Side-chain changes in a minibinder against an Sm domain-containing protein

Target, an Sm domain-containing protein from Candidatus Scalindua sp., or possibly one domain of it: MIESKARDFMNEMIGKAVNVVLRNGVAYHGKLKAFDIHTNIVLEDCEEVNRGKRRKLNVVFIVGRNLEICLLDE

Starting binder, 81 residues: MPPKRRLLLLYWDPELGGFRFLEVVMGEEEISEEEAEELIKALEKVKKAIKKSNFDPEYKESLISYIDEVIEYVKERKKSQ

The two are predicted to dock like this:
């Protein structure tokens, strides 16, 4: 698995819905806005679920170090 | 529900100390035994992360059900021998 190939696929998914789970269990469902080579990501129009509490966020920045999974299904 | 052509996974692999990226493209040719084993291992890890997540139980079941379908697809397209 190489960095440039993953970057190409992530570019194709900008604007698409993604499911994100952090290592502490906090979960997001939102639109992929941006990412970088360090796996930091920006989501738009997303819902955050944190221990049963939901909030809608216009923009959220997720540091790659906290990221457990990112699932894109299309 | 639109048909799904592609599943993309980005997940943390503690053994490598880094992220892994995997893709499953539905409707492709046969999948090698080595690739199928890798995909199934990754999909099982993603299921565990979803189960532990804060997503609603019903949403978790939906995601897990889809991942199980992808696992079954991978097993079916795996080359024998």
């Amino acid at each position: 698995m190489i960095e440039s190939k993953a970057r190409d696929f992530m570019n194709e998914m900008i604007g698409k819905a993604v499911n994100v789970v952090l290592r502490n269990g906090v979960a997001y469902h939102g639109k992929l806005k941006a990412f970088d080579i360090h796996t930091n990501i920006v989501l738009e129009d997303c819902e955050e679920v944190n221990r049963g509490k939901r909030r809608k966020l216009n923009v959220v920045f997720i540091v790659g170090r906290n990221l457990e999974i990112c699932l894109l299904d299309e | 529900m639109p048909p799904k052509r592609r599943l993309l996974l980005l997940y943390w692999d503690p053994e490598l100390g880094g992220f892994r990226f995997l893709e499953v493209v539905m409707g492709e040719e046969e999948i090698s035994e080595e690739e199928a084993e890798e995909l199934i291992k990754a999909l099982e890890k993603v299921k565990k992360a979803i189960k532990k997540s804060n997503f609603d139980p019903e949403y978790k079941e939906s995601l897990i059900s889809y991942i199980d379908e992808v696992i079954e697809y991978v097993k079916e397209r795996k080359k024998s021998q």

The binder's first strand pairs with the target backbone at Glu68, Cys70, Leu72 and Glu74. Its second strand covers target Ala6, Phe9 and Met10, on a helix, and a patch formed by target Thr39, Gly64 and Leu67. The binder's helices and their connecting loop rest on a target surface that includes Asn19, Val21, Ala27 and Ile69. All structures and outcomes here are computed predictions, and none has been confirmed by experiment. Residues below belong to the binder unless assigned to the target.

1. The first design makes three changes: Leu7→Ile, Phe55→Tyr and Tyr66→His. Leu7, on the first strand, touches target Leu71; Phe55, in the loop, lies against target Asn19, Val21, Ala27 and Tyr28; and Tyr66, on the second helix, meets target Asp73. Predicted affinity falls, so the starting binder remains the current lead. Ile7 keeps its contact, His66 hydrogen-bonds to target Asp73, and Tyr55 bonds to the backbone of target Val20 and Tyr28, while Asn54 loses its bond to the backbone of target Arg51. The new bonds may not repay the cost of stripping water from polar groups, though no single change can be blamed.

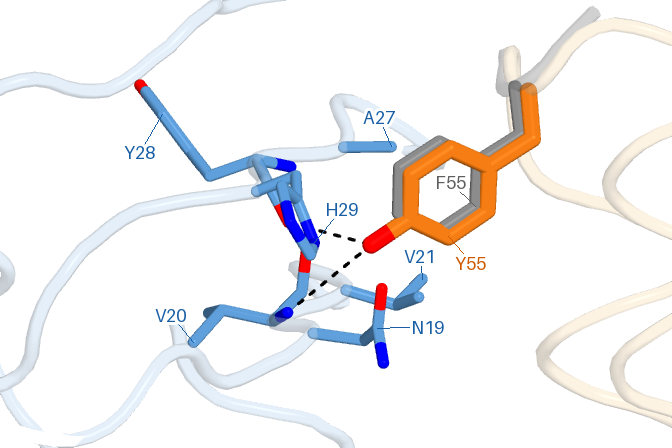
Phe55→Tyr, with the old side chain in gray, the new one in orange, and target residues including Val20, Val21 and Tyr28 in blue. Only one of the repeated predictions is pictured each time, with dashes for its possible hydrogen bonds; a bond that most other predictions lack is treated as absent in the text.

2. Tyr11→Lys alters a first-strand residue that only grazes target Glu68 and Ile69, and Phe55→Trp enlarges the ring lying on target Val21 and Ala27. Computed binding goes down sharply. No reliable bound arrangement emerges, so the new contacts are unknown. Tryptophan may be too bulky here, but the lysine could also be responsible.

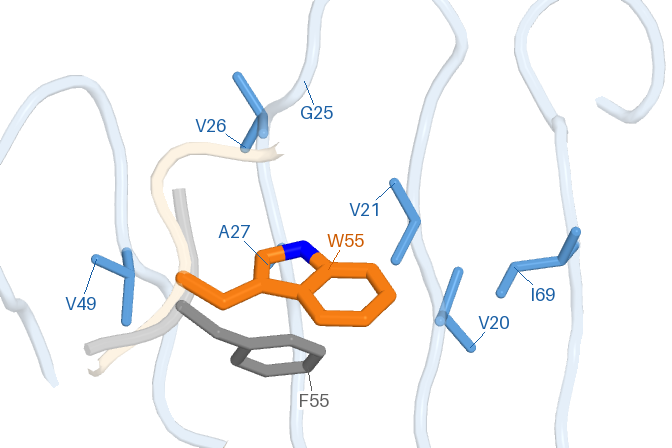
Phe55→Trp laid onto the earlier design's pose, near target Val21, Ala27 and Ile69.

3. Tyr11→Lys is now combined with Arg20→Leu and Phe21→His on the second strand. Arg20 has no steady partner, whereas Phe21 rests on target Ala6, Phe9 and Met10. The design comes out far behind in the prediction and cannot be placed on the target with confidence. A polar imidazole probably suits that hydrophobic helix face poorly, although Lys11, shared with design 2, is also a suspect.

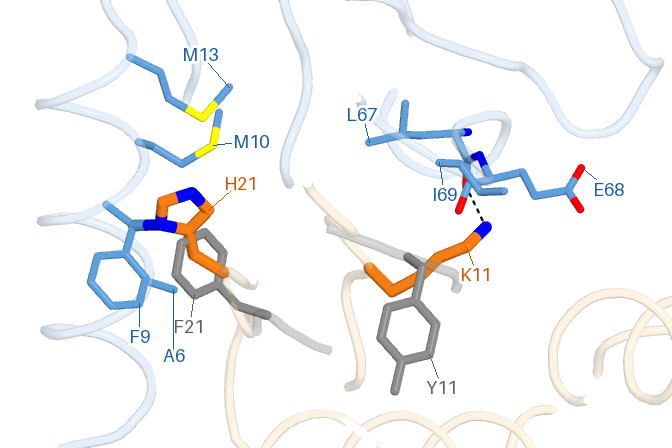
Phe21→His and Tyr11→Lys, with target residues including Ala6, Phe9, Met10, Glu68 and Ile69.

4. Arg5→Leu replaces a residue in the N-terminal loop that brushes target Glu74. Predicted affinity is lower than for the current lead. Leu5 makes no steady contact, and elsewhere Ala49 gains one with target Glu68. A loose attraction between arginine and the target's acidic C-terminus may have been lost.

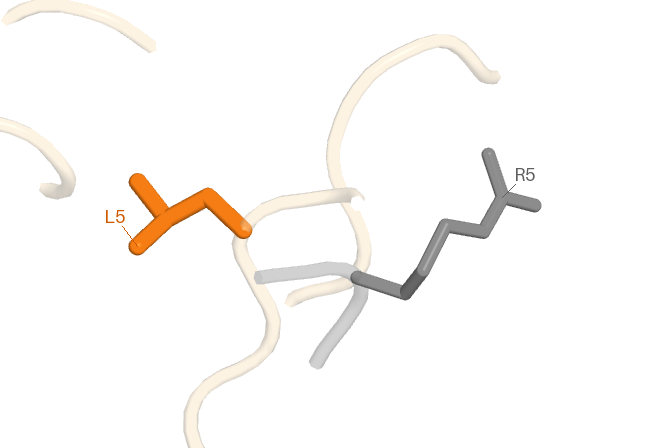
Arg5→Leu, with the old binder laid onto the new pose and no target residue close enough to draw.

5. Arg6→Trp changes a first-strand residue that forms a salt bridge with target Glu12 and pairs with the backbone of target Glu74. Predicted affinity falls steeply, and the binder's placement becomes uncertain. As the only change, it accounts for the result. A large neutral ring cannot replace the ion pair and may also crowd the end of the strand.

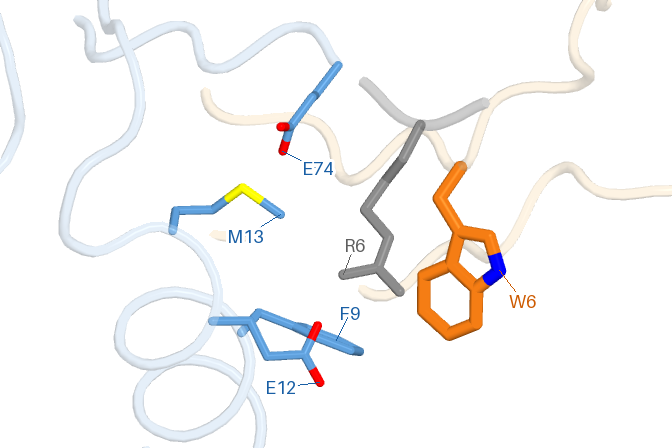
Arg6→Trp laid onto the earlier design's pose, beside target Phe9, Glu12, Met13 and Glu74.

6. This design pairs Trp12→Tyr with Asn54→Met. Trp12, on the first strand, touches target Arg23 and pairs with the backbone of target Glu68. Asn54, in the loop, bonds to the backbone of target Gly25 and Arg51 and lies against target Val26, Val49 and Asn50. Computed binding is about the same, and neither change is kept. Tyr12 reproduces the old contacts, while Met54 keeps the backbone pairing with target Gly25 and trades the bond to target Arg51 for packing. Both positions probably tolerate these changes because they bind partly through the main chain.

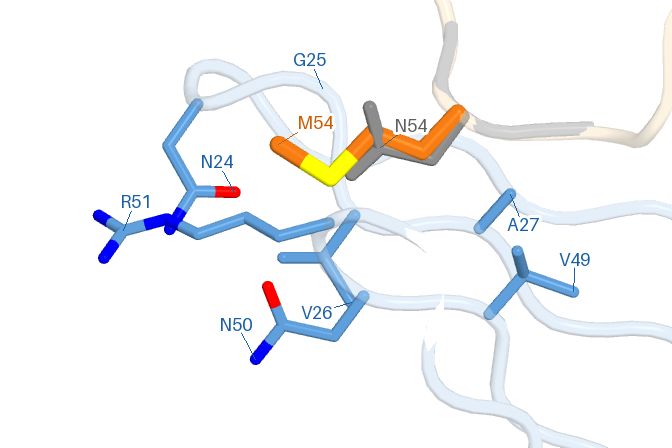
Asn54→Met among target residues including Gly25, Val26, Val49, Asn50 and Arg51.

7. Trp12→Tyr returns with Ser53→Asn and Phe55→Tyr, which replace loop residues that both touch target Val21. Predicted affinity is much lower. Tyr12 behaves as before, but Asn53 only skims the surface, Tyr55 leaves target Ala27 and Tyr28, and Asn54 loses its hold on target Gly25 and Val49. Asp56 and Tyr59 pick up contacts with target Val49 and Ala27, respectively. The larger loop side chains appear, together, to push the loop out of place.

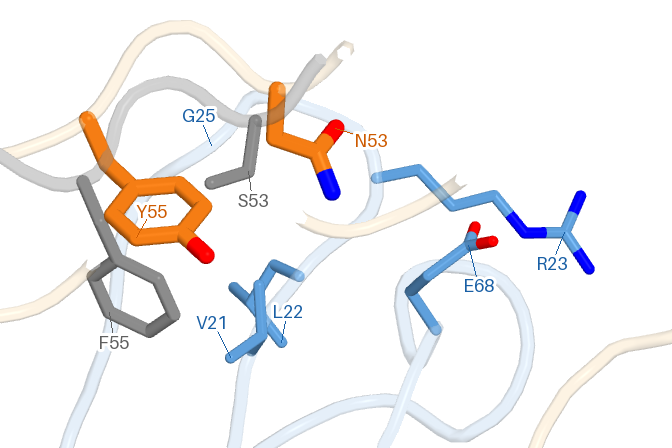
Phe55→Tyr and Ser53→Asn near target Val21, Arg23 and Gly25, with the old binder laid onto the new pose.

8. Phe19→His changes the second-strand ring that sits against target Thr39, Gly64 and Leu67. Predicted affinity rises, and this design becomes the current lead. His19 retains that packing and adds hydrogen bonds to target Thr39 and the backbone of target Leu67. Elsewhere, Trp12 gains packing against target Glu68, and an Asn54 hydrogen bond shifts from target Arg51 to Gly25. Histidine likely suits the patch because it still offers a flat ring while satisfying polar groups that phenylalanine cannot.

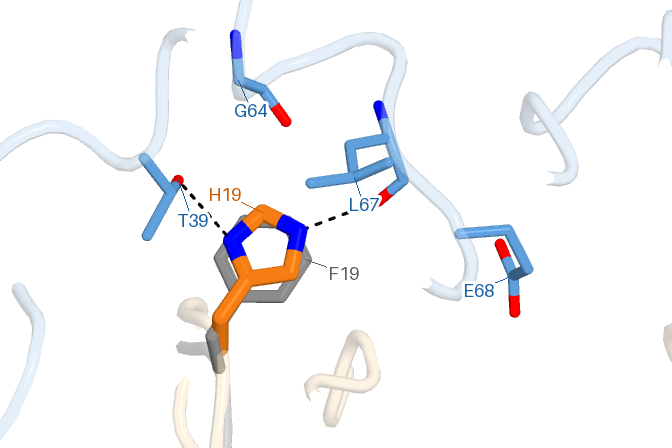
Phe19→His beside target Thr39, Gly64, Leu67 and Glu68.

9. Tyr11→His swaps the ring that lightly touches target Glu68 and Ile69. The prediction is essentially unchanged, and tyrosine stays. His11 makes the same glancing contacts, suggesting that neither ring contributes much directly to the interface.

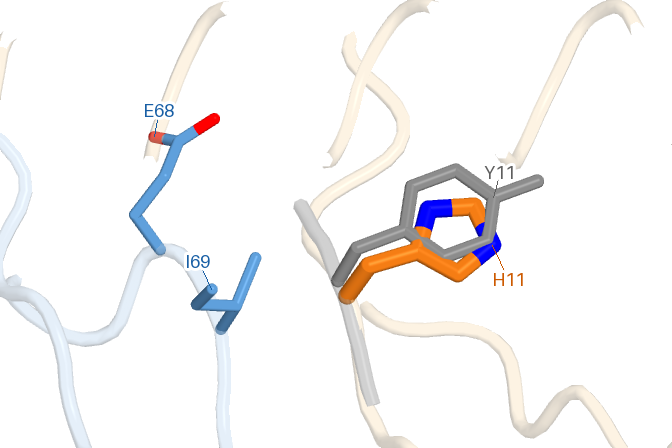
Tyr11→His next to target Glu68 and Ile69.

10. Lys4→Arg, Val46→Ala and Asn54→Glu are made together. Lys4, in the N-terminal loop, has no steady partner; Val46, on the first helix, touches target Ile69; and Asn54 lies against target Gly25, Val49 and Asn50. Computed binding goes up, and all three changes enter the current lead. Arg4 forms a salt bridge with target Asp73, and Glu54 keeps the loop contacts while bonding to the backbone of target Arg51. Ala46 scarcely reaches target Ile69, but Leu9 and Ala49 now press against it. The ion pair, the loop bond or the repacking could each contribute.

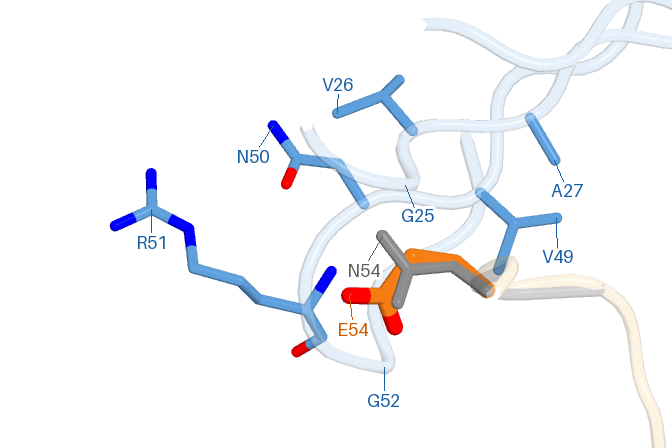
Asn54→Glu with target residues including Gly25, Val49, Asn50 and Arg51.

11. The changes are Leu9→Trp on the first strand, and Tyr59→Asn and Ile67→Leu on the second helix. Leu9 touches target Ile69 and Leu71, Tyr59 rests on and hydrogen-bonds to target Asn19, and Ile67 grazes target Leu71. The combination is expected to hurt binding badly. Trp9 and Leu67 keep the same partners, but Asn59 has no steady contact. Asparagine is probably too short to reach target Asn19, and the bulk of Trp9 may add strain.

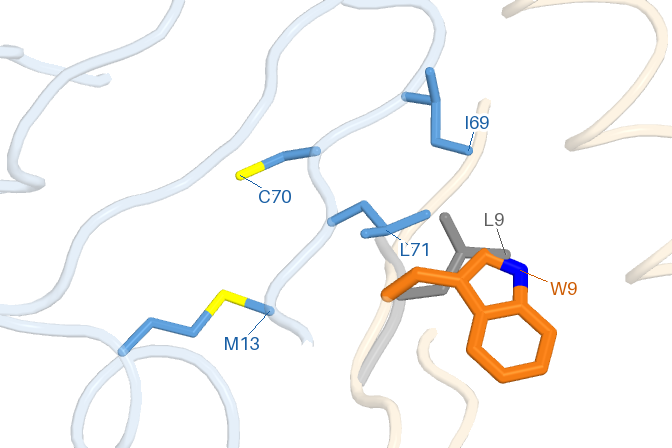
Leu9→Trp against target Met13, Ile69, Cys70 and Leu71.

12. Met1→Ser, at the N-terminus, and Leu22→Ile, on the second strand, replace residues with no steady target contact. The design comes out ahead in the prediction and becomes the current lead. Neither new residue engages the target, so the contacts do not explain the gain.

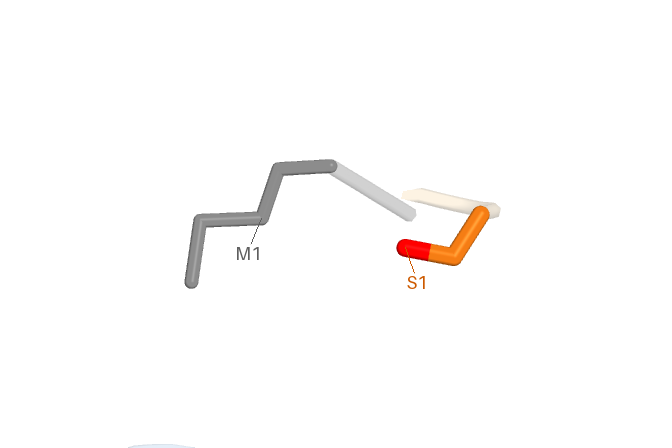
Met1→Ser, with the old binder laid onto the new pose and no target residue near enough to show.

13. Glu23→Lys reverses the charge of a second-strand residue that touches target Phe9 and lies near the like-charged target Glu12. Predicted affinity holds level, and the change is not adopted. Lys23 forms a salt bridge with target Glu12, and Arg5 and Arg6 gain contacts with target Glu74. However, His19 loses packing against target Leu67, as does Phe21 against target Met10 and Met13. These gains and losses may cancel.

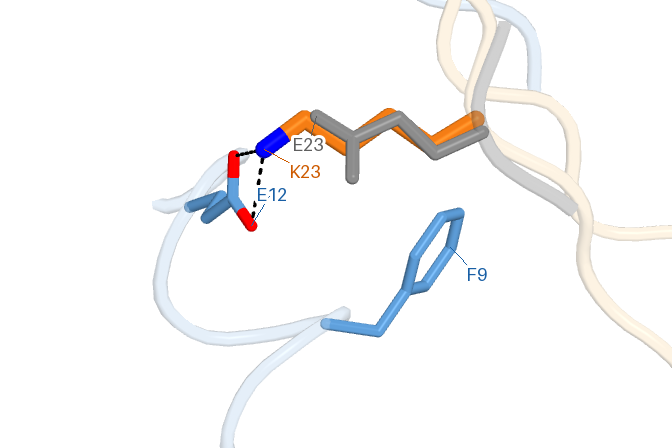
Glu23→Lys beside target Phe9 and Glu12.

14. Glu28→Gly removes a loop side chain that has no steady contact with the target. Computed binding barely moves, and the current lead stands. Gly28 also has no partner, so the lost charge and added flexibility seem to matter little.

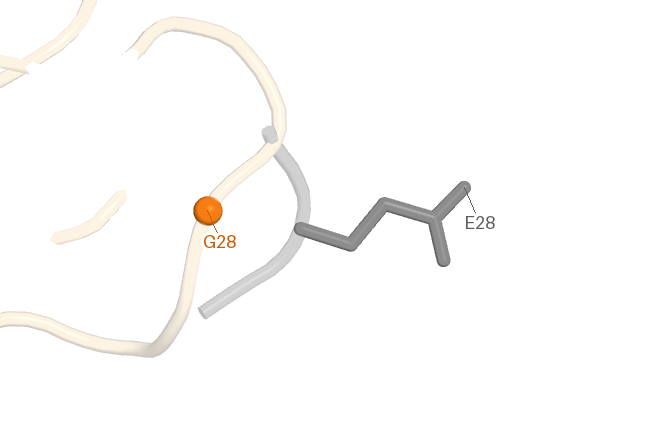
Glu28→Gly, with the old binder laid onto the new pose and no target residue within drawing range.

15. His19→Phe replaces the ring that hydrogen-bonds to target Thr39 and Leu67, and Val24→Ile alters a second-strand residue with no steady partner. Predicted affinity falls. Phe19 fills the same patch without those bonds, and Ile24 stays out of the interface. Smaller shifts include a bond gained between Tyr59 and target His29 and a contact lost between Phe21 and target Met13. Since design 8 isolates the opposite change at position 19, losing the histidine is the likely cause.

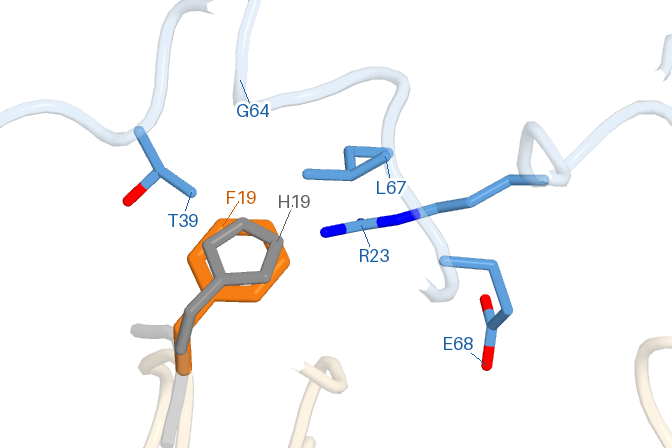
His19→Phe with target residues including Thr39, Gly64 and Leu67.

16. Tyr59→Lys replaces the helix residue that both lies on and hydrogen-bonds to target Asn19. The design is about even with the current lead in the prediction, and tyrosine is retained. Lys59 gives up the packing but keeps the bond. Read alongside design 11, this suggests that reaching target Asn19 with a polar group matters more than having a ring.

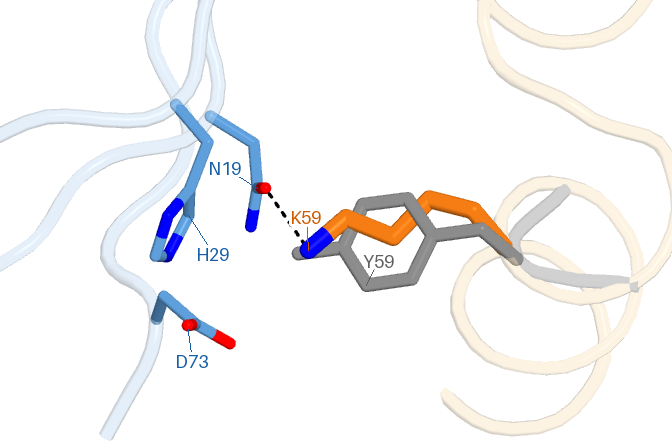
Tyr59→Lys near target Asn19, His29 and Asp73.

17. Arg6→Lys, Glu54→Tyr and Leu63→Phe are combined. In the current lead, Arg6 forms salt bridges with target Glu12 and Glu74, Glu54 bonds to the backbone of target Arg51, and Leu63, on the second helix, touches target Asn19. Computed binding goes down. Lys6 keeps the bridge to target Glu12 but meets target Glu74 only through packing and backbone pairing. Tyr54 lies against target Arg51 without the hydrogen bond, Phe63 extends to target Leu71, and Phe21 loses target Met13. The lost polar contacts may outweigh the added packing, though design 6 suggests that the bond at position 54 is dispensable.

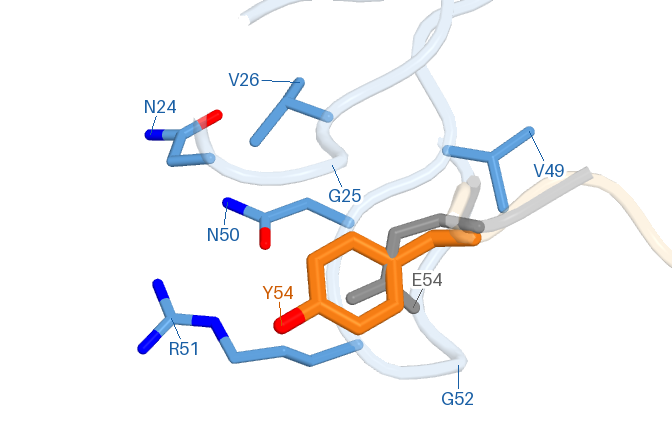
Glu54→Tyr among target residues including Gly25, Val26, Val49, Asn50 and Arg51.

The best design overall is design 12, with predicted affinity far higher than that of the starting binder. It carries Met1→Ser, Lys4→Arg, Phe19→His, Leu22→Ile, Val46→Ala and Asn54→Glu, and its interface is predicted with confidence.

Final binder: SPPRRRLLLLYWDPELGGHRFIEVVMGEEEISEEEAEELIKALEKAKKAIKKSEFDPEYKESLISYIDEVIEYVKERKKSQ

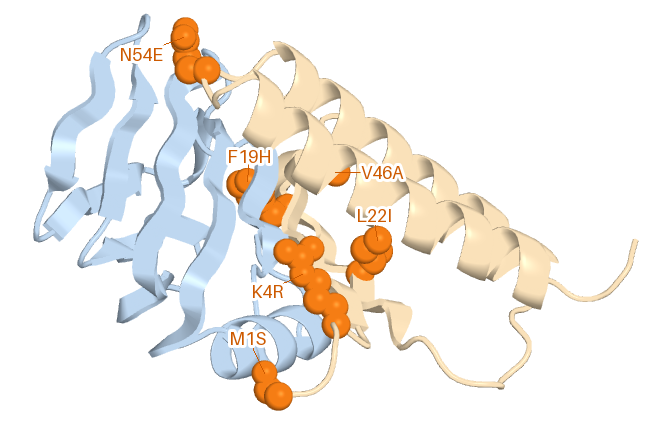
The whole final complex, with the target in pale blue, the binder in pale orange and the side chains that differ from the start as orange spheres.

The predictions favor a binder that pairs a strand with the target's C-terminal segment and surrounds that pairing with hydrophobic side chains: leucines at positions 7 to 10, an aromatic ring at 12, Phe21 on the target helix, and Ala49 and Ile50 over target Ile69. The clearest preferences are for histidine at 19, which both packs and hydrogen-bonds at target Thr39 and Leu67, and for arginine at 6, facing target Glu12 and Glu74. Arginine is also favored over leucine at 5. The case for Arg4 is weaker, since it arrives with other changes and in the final complex only rests against target Glu74.

In the loop between the helices, the favored arrangement is a small Ser53, phenylalanine at 55, and a residue at 54 that preserves backbone pairing with target Gly25, with Asp56 bridging to target Arg54. Position 59 appears to need a side chain long enough to hydrogen-bond to target Asn19. The predictions argue against tryptophan at 6 and, with less certainty because these changes come in combinations, against larger rings at 55, lysine at 11, a polar ring at 21 and a short side chain at 59. An added hydrogen bond or salt bridge is most likely to help predicted binding when the packing around it stays intact.